The target is the thiamine biosynthesis protein ThiS from Thermoprotei, or possibly one domain of it: MVIVRIIDESIKEVNLECSNKSSVNLHKLIEILELNNDIEYMVISDGKVLDESEDICRYKKVIVTVLAEGG

The starting binder is a nanobody (VHH): QVQLQESGGGLEQPGGSLRLSCATSGVDVDFWMIGWYRQAPGKQRELVATFIMGDLIRYADFVEGRFTISRDNAKNTVYLQMNGLRPEDTAVYYCHALDLESNDPDDDEYWGQGTQVTVSS

Co-folded model of the target and the binder:
Amino acid sequence: MVIVRIIDESIKEVNLECSNKSSVNLHKLIEILELNNDIEYMVISDGKVLDESEDICRYKKVIVTVLAEGG
Amino acid sequence: QVQLQESGGGLEQPGGSLRLSCATSGVDVDFWMIGWYRQAPGKQRELVATFIMGDLIRYADFVEGRFTISRDNAKNTVYLQMNGLRPEDTAVYYCHALDLESNDPDDDEYWGQGTQVTVSS
């Protein structure tokens, strides 16, 4: 189980149930969480930005926030 | 321990300016997410502006270029320069810090006490 903290216009927290049968990358996470597909997100764990292909289920906690919105 | 102390709120007229300050201790302003949220009566707390990591900054859409977040690492202080104030900007503004290096979601997030900004028409 991975704790996903979503930092968007508000702060939300969800528990992601992980299976050893499949990985969850950023694209899959966006689908599961029903986030806006038109926004580029980043995932942060252990003080580092994760590659978008990284399996989020390898981590205890991740932070999801917006990458590409104008500053 | 982590402390966040906001100041700089007050009463302004539409089109006016305010500068909010968040004095921090126990926060690593280069490696933590740190910034500003606001909450108007009866509404949910919402993002205004935040440093995400290092110099990466995010502004909420409603800011529309009117606010600028900045920091002074020597003073461990984060600022929000608010220009072009509107009545809908009326809210309590909170400093928010999130330790991105922590794996403990129960002990990684901190809020200040808030500072009131009131913009009367």

The site combines hydrophobic strand residues of the target (I7, I11, M42, I44, I63), its basic R5 and K61, and loops around its D8 and G47. The nanobody meets it with all three binding loops (CDRs) and part of the framework. Numbering is sequential along each chain, not an antibody scheme, and residues are the nanobody's unless marked as the target's. Every structure and outcome here is a computed prediction, not a laboratory measurement. Each mutant is built on, and compared with, the best design so far, called the baseline.

## Mutant 1

Problem: What happens when L98V shortens a hydrophobic side chain in CDR3?

Solution: Predicted affinity is about the same, so the baseline stays. Leucine rests against target R5, I7 and I63, while valine reaches only target I7. Y37 gains a hydrogen bond to the backbone of target D8, which may offset the lost packing.

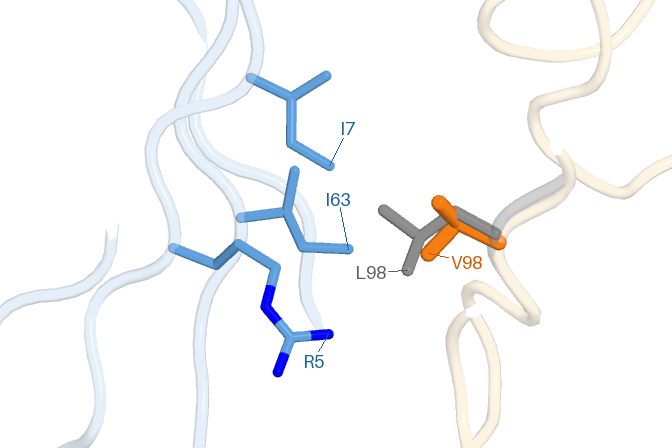
L98V beside target R5, I7 and I63, with the old side chain gray, the new one orange and target residues blue. These views use one predicted model apiece and draw its polar contacts as dashes; the text follows the consensus of the predictions, so the two can differ.

## Mutant 2

Problem: How does R58S in CDR2 fare together with L98I, L100G and S102E in CDR3?

Solution: The mutant ranks lower and is dropped. No reliable complex emerges, so only the old contacts can guide us. Serine cannot reproduce R58's salt bridge to target D8, and glycine has no side chain to replace L100 against target I44 and I63. Either loss could matter.

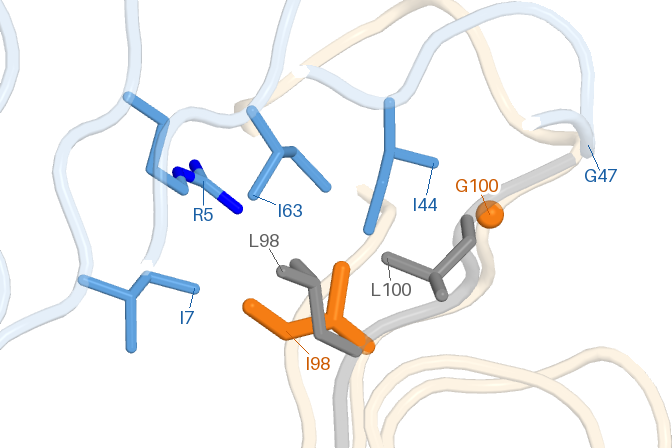
L100G and L98I near target R5, I7, I44, G47 and I63.

## Mutant 3

Problem: What follows from L56S in CDR2 with L98D, P105I and D108M in CDR3?

Solution: This combination is predicted to bind worse and is set aside. Its placement is uncertain. L98D puts a charge where leucine meets target I7 and I63, and D108M removes the acid that pairs with target R5 and K61. Both look costly, though neither is isolated here.

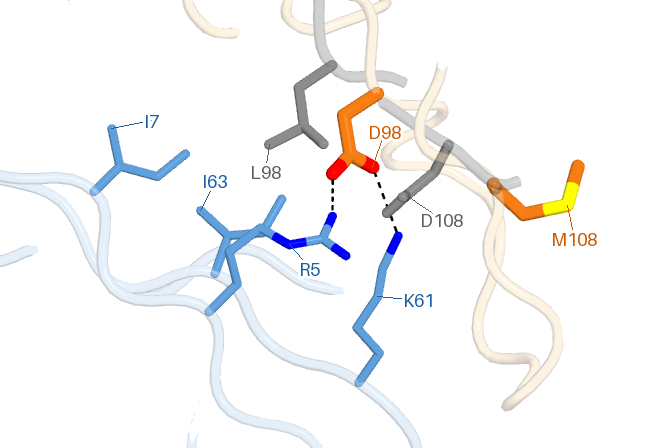
L98D and D108M near target R5, I7, K61 and I63.

## Mutant 4

Problem: Does replacing an aromatic ring in CDR2, through Y59M, make a difference?

Solution: The mutation is predicted to be tolerated, without displacing the baseline. Neither tyrosine nor methionine keeps a stable contact with the target, which probably explains the indifference.

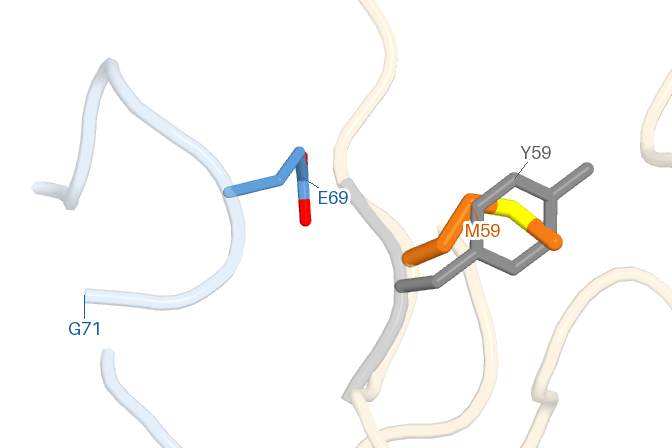
Y59M with target E69 and G71.

## Mutant 5

Problem: What is the effect of E109S, which removes a negative charge from CDR3?

Solution: The ranking is essentially unchanged, and glutamate stays. It only grazes target R5 and I11, and serine grazes just target R5. Elsewhere, R58 loses its salt bridge to target D8, but D61 no longer sits near the like-charged target E9, so the shifts may cancel.

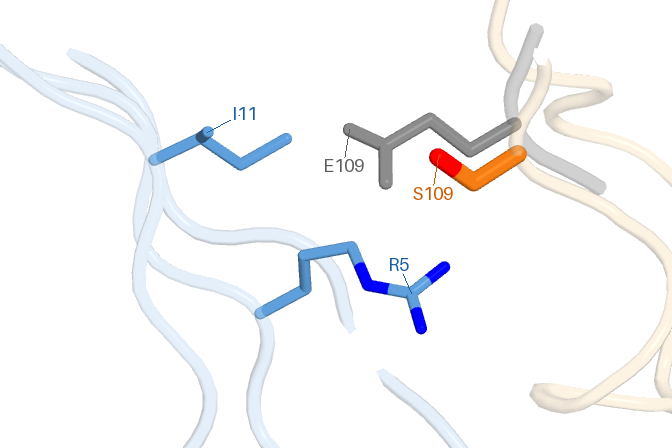
E109S beside target R5 and I11.

## Mutant 6

Problem: How do R58Y in CDR2 and L98Y, N103S and D108N in CDR3 perform together?

Solution: Predicted affinity is far lower, and none is kept. The complex cannot be modelled with confidence. Losing the charges at 58 and 108 forfeits salt bridges to target D8, R5 and K61, and tyrosine may crowd the space L98 fills.

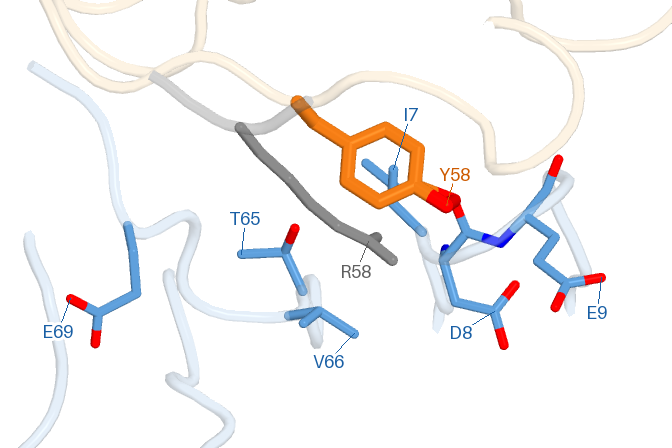
R58Y among target I7, D8, E9, T65, V66 and E69.

## Mutant 7

Problem: What does L100R, a charged substitution in CDR3, do on its own?

Solution: It is predicted to be damaging, so leucine remains. L100 lies against target I44 and I63 while its backbone hydrogen-bonds to that of target G47. Arginine yields no dependable pose, plausibly because this hydrophobic patch offers little to repay burying a charge.

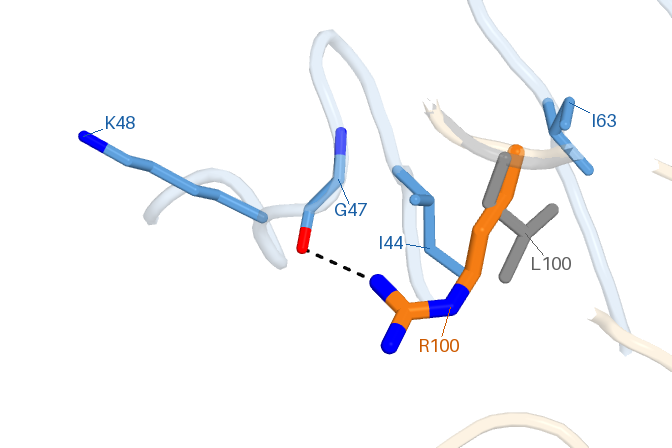
L100R near target I44, G47, K48 and I63.

## Mutant 8

Problem: One position further along CDR3, what comes of reversing the charge with E101R?

Solution: The mutant ranks level with the baseline and is not adopted. Glutamate merely brushes target D46 and G47, whereas arginine settles against target D46. The charges are complementary, but no salt bridge appears, and L98 loses touch with target I7.

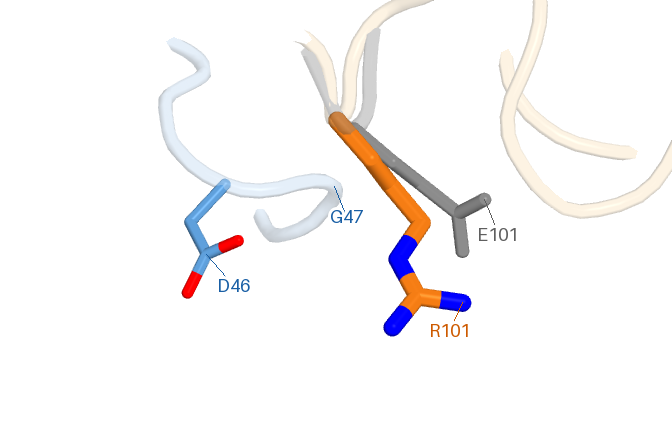
E101R beside target D46 and G47.

## Mutant 9

Problem: What if CDR2 takes M53Y, L56I, R58H and Y59K at once?

Solution: The design is predicted to bind worse and is discarded. In the baseline, M53 touches target I44 and K48, L56 touches target M42, and R58 pairs with target D8. Bulkier or differently branched side chains may fit poorly, and histidine is mostly uncharged, but without a trustworthy pose the cause stays open.

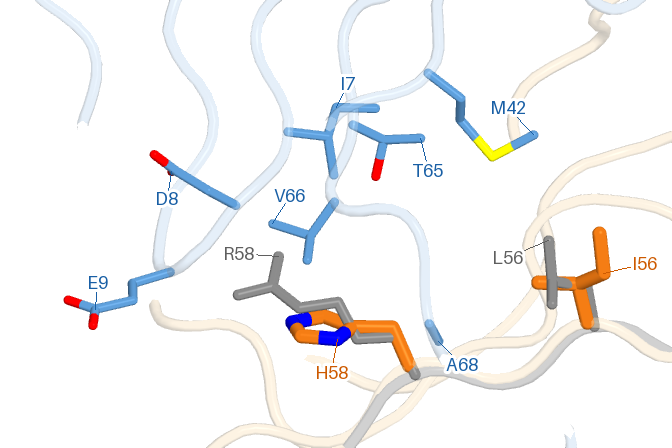
R58H and L56I near target I7, D8, E9, M42, T65 and V66.

## Mutant 10

Problem: Does lengthening an amide side chain in CDR3, through N103Q, matter?

Solution: The mutant ranks higher and becomes the baseline. Asparagine hydrogen-bonds to target D46. Glutamine instead bonds to target S45 and the backbone of target K60 and K61. Its extra methylene apparently brings the same polar group within reach of better partners.

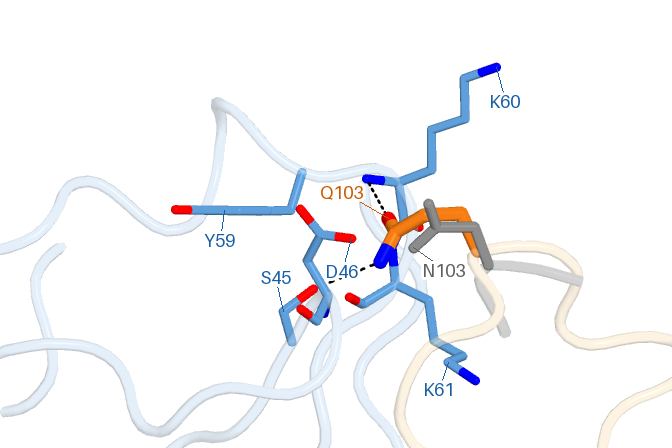
N103Q among target S45, D46, Y59, K60 and K61.

## Mutant 11

Problem: What results from F31V in CDR1, L56V in CDR2, and D108G and E109T in CDR3?

Solution: Predicted affinity is lower, so the baseline holds. Valine at 31 loses phenylalanine's contact with target G47, and glycine at 108 gives up the salt bridges to target R5 and K61. P105 also loses its backbone hydrogen bond to target R5. Positions 56 and 109 have little contact to lose, making them less likely causes.

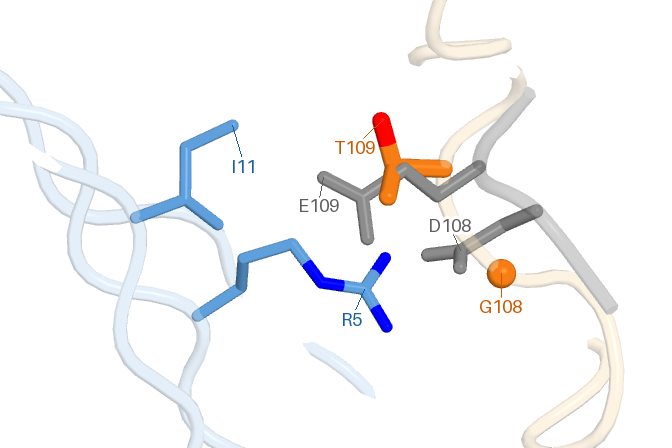
D108G and E109T near target R5 and I11, with the old binder laid onto the new pose.

## Mutant 12

Problem: How does E109Q, which swaps an acid for its amide in CDR3, compare?

Solution: Predicted binding hardly moves, and the mutation is not retained. Both side chains only skim target R5 and I11, consistent with a position at the edge of the interface.

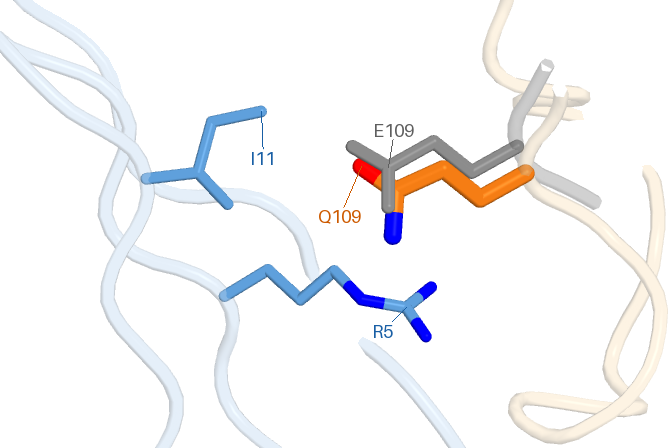
E109Q beside target R5 and I11.

## Mutant 13

Problem: What does one added methyl group in CDR3, S102T, bring?

Solution: The mutation is predicted to be advantageous and is carried forward. Both residues make the same backbone hydrogen bond to target K61. The gains lie in CDR2: I52 meets target M42, M53 meets target G47, and R58 hydrogen-bonds to target T65. Branched threonine may steady CDR3 and subtly reseat the nanobody.

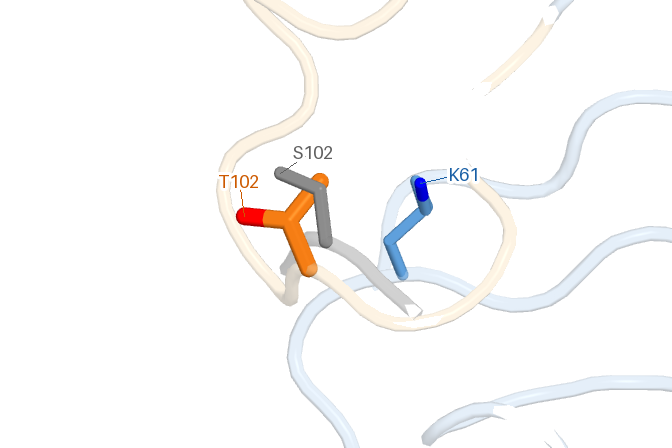
S102T beside target K61.

## Mutant 14

Problem: How do W32Y in CDR1, L56M in CDR2, and L100F and E101K in CDR3 fare as a set?

Solution: The mutant is predicted to bind better, and all four enter the baseline. F100 lies on target I44 and G47, where leucine met target I44 and I63, and keeps the backbone hydrogen bonds to target D46 and G47. K101 adds a salt bridge to target D46, and M56 rests on target M42, which leucine only brushed. Position 32 has no lasting contact either way. The new packing and charge pairing both make sense, but no single mutation can take the credit.

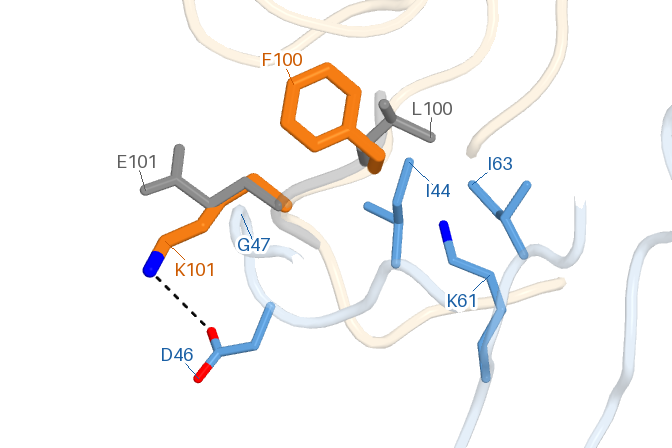
L100F and E101K near target I44, D46, G47, K61 and I63.

## Mutant 15

Problem: What does E109Q do in CDR3 of the present baseline?

Solution: This time it ranks higher and is kept. Glutamate here forms a salt bridge with target R5, while glutamine only grazes target R5 and I11, so the contacts do not explain the gain. A mutation's effect can depend on the rest of the design.

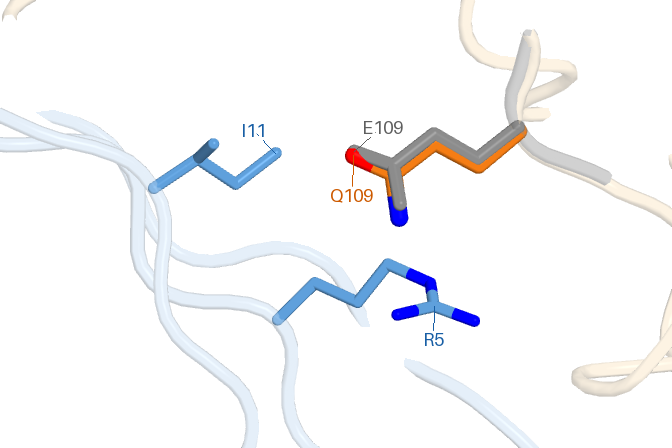
E109Q with target R5 and I11.

## Mutant 16

Problem: What happens with M53I in CDR2 plus F100R, P105D and Q109I in CDR3?

Solution: The mutant ranks far lower and is rejected. No convincing pose is found. Arginine again replaces a hydrophobic residue at 100, a likely contributor given mutant 7. M53's packing on target I44, K48 and V49, and P105's on target I3 and K61, may also suffer.

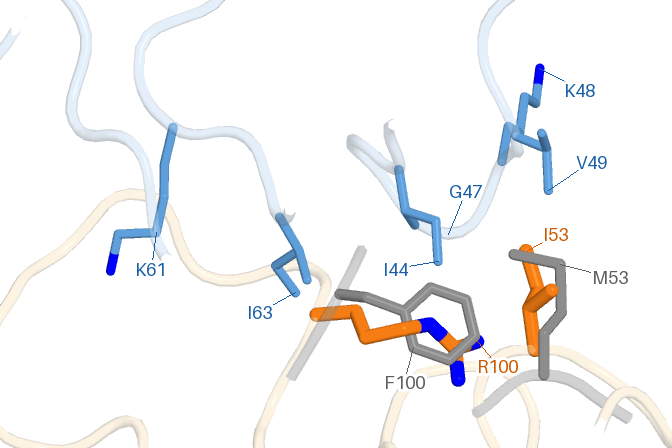
F100R and M53I near target I44, G47, K48, V49, K61 and I63.

## Mutant 17

Problem: What is the effect of F31V in CDR1 by itself?

Solution: Predicted affinity is much lower, so phenylalanine stays. Valine still touches target G47, but M33 shifts from target I44 and I63 to target I7, and F100 from target G47 to target I63. The ring may help position its neighbours, although these shifts do not clearly account for so large a drop.

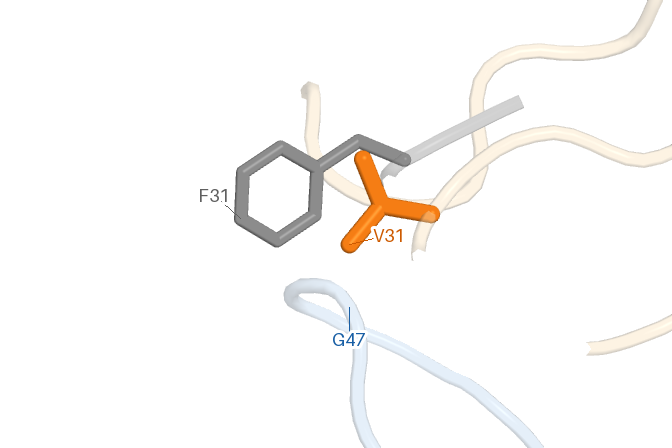
F31V beside target G47.

## Mutant 18

Problem: How does D108I, an acid turned hydrophobic in CDR3, compare with the baseline?

Solution: It is predicted to be severely damaging and is not kept. Aspartate forms salt bridges with target R5 and K61, whereas isoleucine only leans on target R5. D99 picks up a salt bridge to target K61, apparently without making up the loss. Every mutant lacking D108 ranks lower, which suggests its charge matters.

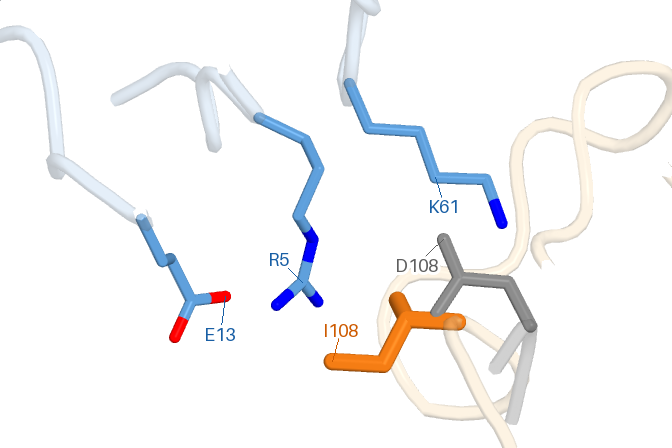
D108I near target R5, E13 and K61.

## What this target wants

The best design is mutant 15, which carries W32Y, L56M, L100F, E101K, S102T, N103Q and E109Q. It ranks far higher than the start, and its interface is predicted with confidence.

Its sequence is: QVQLQESGGGLEQPGGSLRLSCATSGVDVDFYMIGWYRQAPGKQRELVATFIMGDMIRYADFVEGRFTISRDNAKNTVYLQMNGLRPEDTAVYYCHALDFKTQDPDDDQYWGQGTQVTVSS

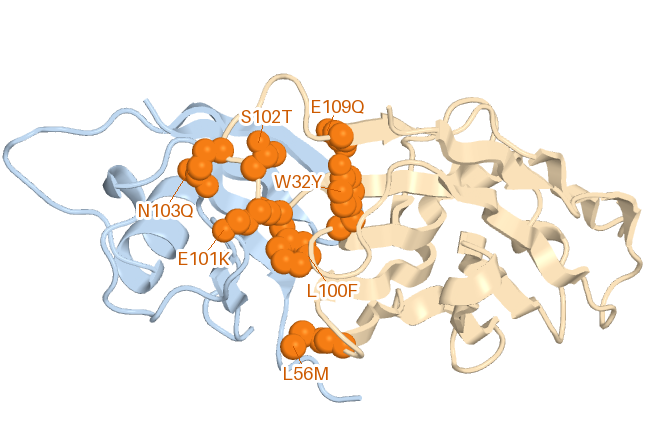
The final complex, with the target pale blue, the nanobody pale orange and side chains that differ from the start as orange spheres.

The predictions favor a hydrophobic centre with well-placed polar groups around it. M33, M53, L98 and F100 cover the patch around target I44 and I63, with the aromatic F31 beside target G47. M56 reaches target M42, and framework Y37 and W111 meet target I11. Backbone hydrogen bonds tie F100 to target D46 and G47, T102 to target K61, and P105 to target R5.

Among polar side chains, the predictions favor an acid at 108 facing target R5 and K61, glutamine at 103 to reach target S45 and the K60 backbone, and threonine at 102. Lysine at 101 complements target D46, though its benefit is not isolated. Glutamine at 109 helps only in the later baseline, while valine at 98 and methionine at 59 are tolerated in the starting design.

The predictions argue against arginine at 100, shrinking F31 to valine, and removing the charge at 108. Replacing R58 also calls for caution, although it is only ever changed alongside other positions.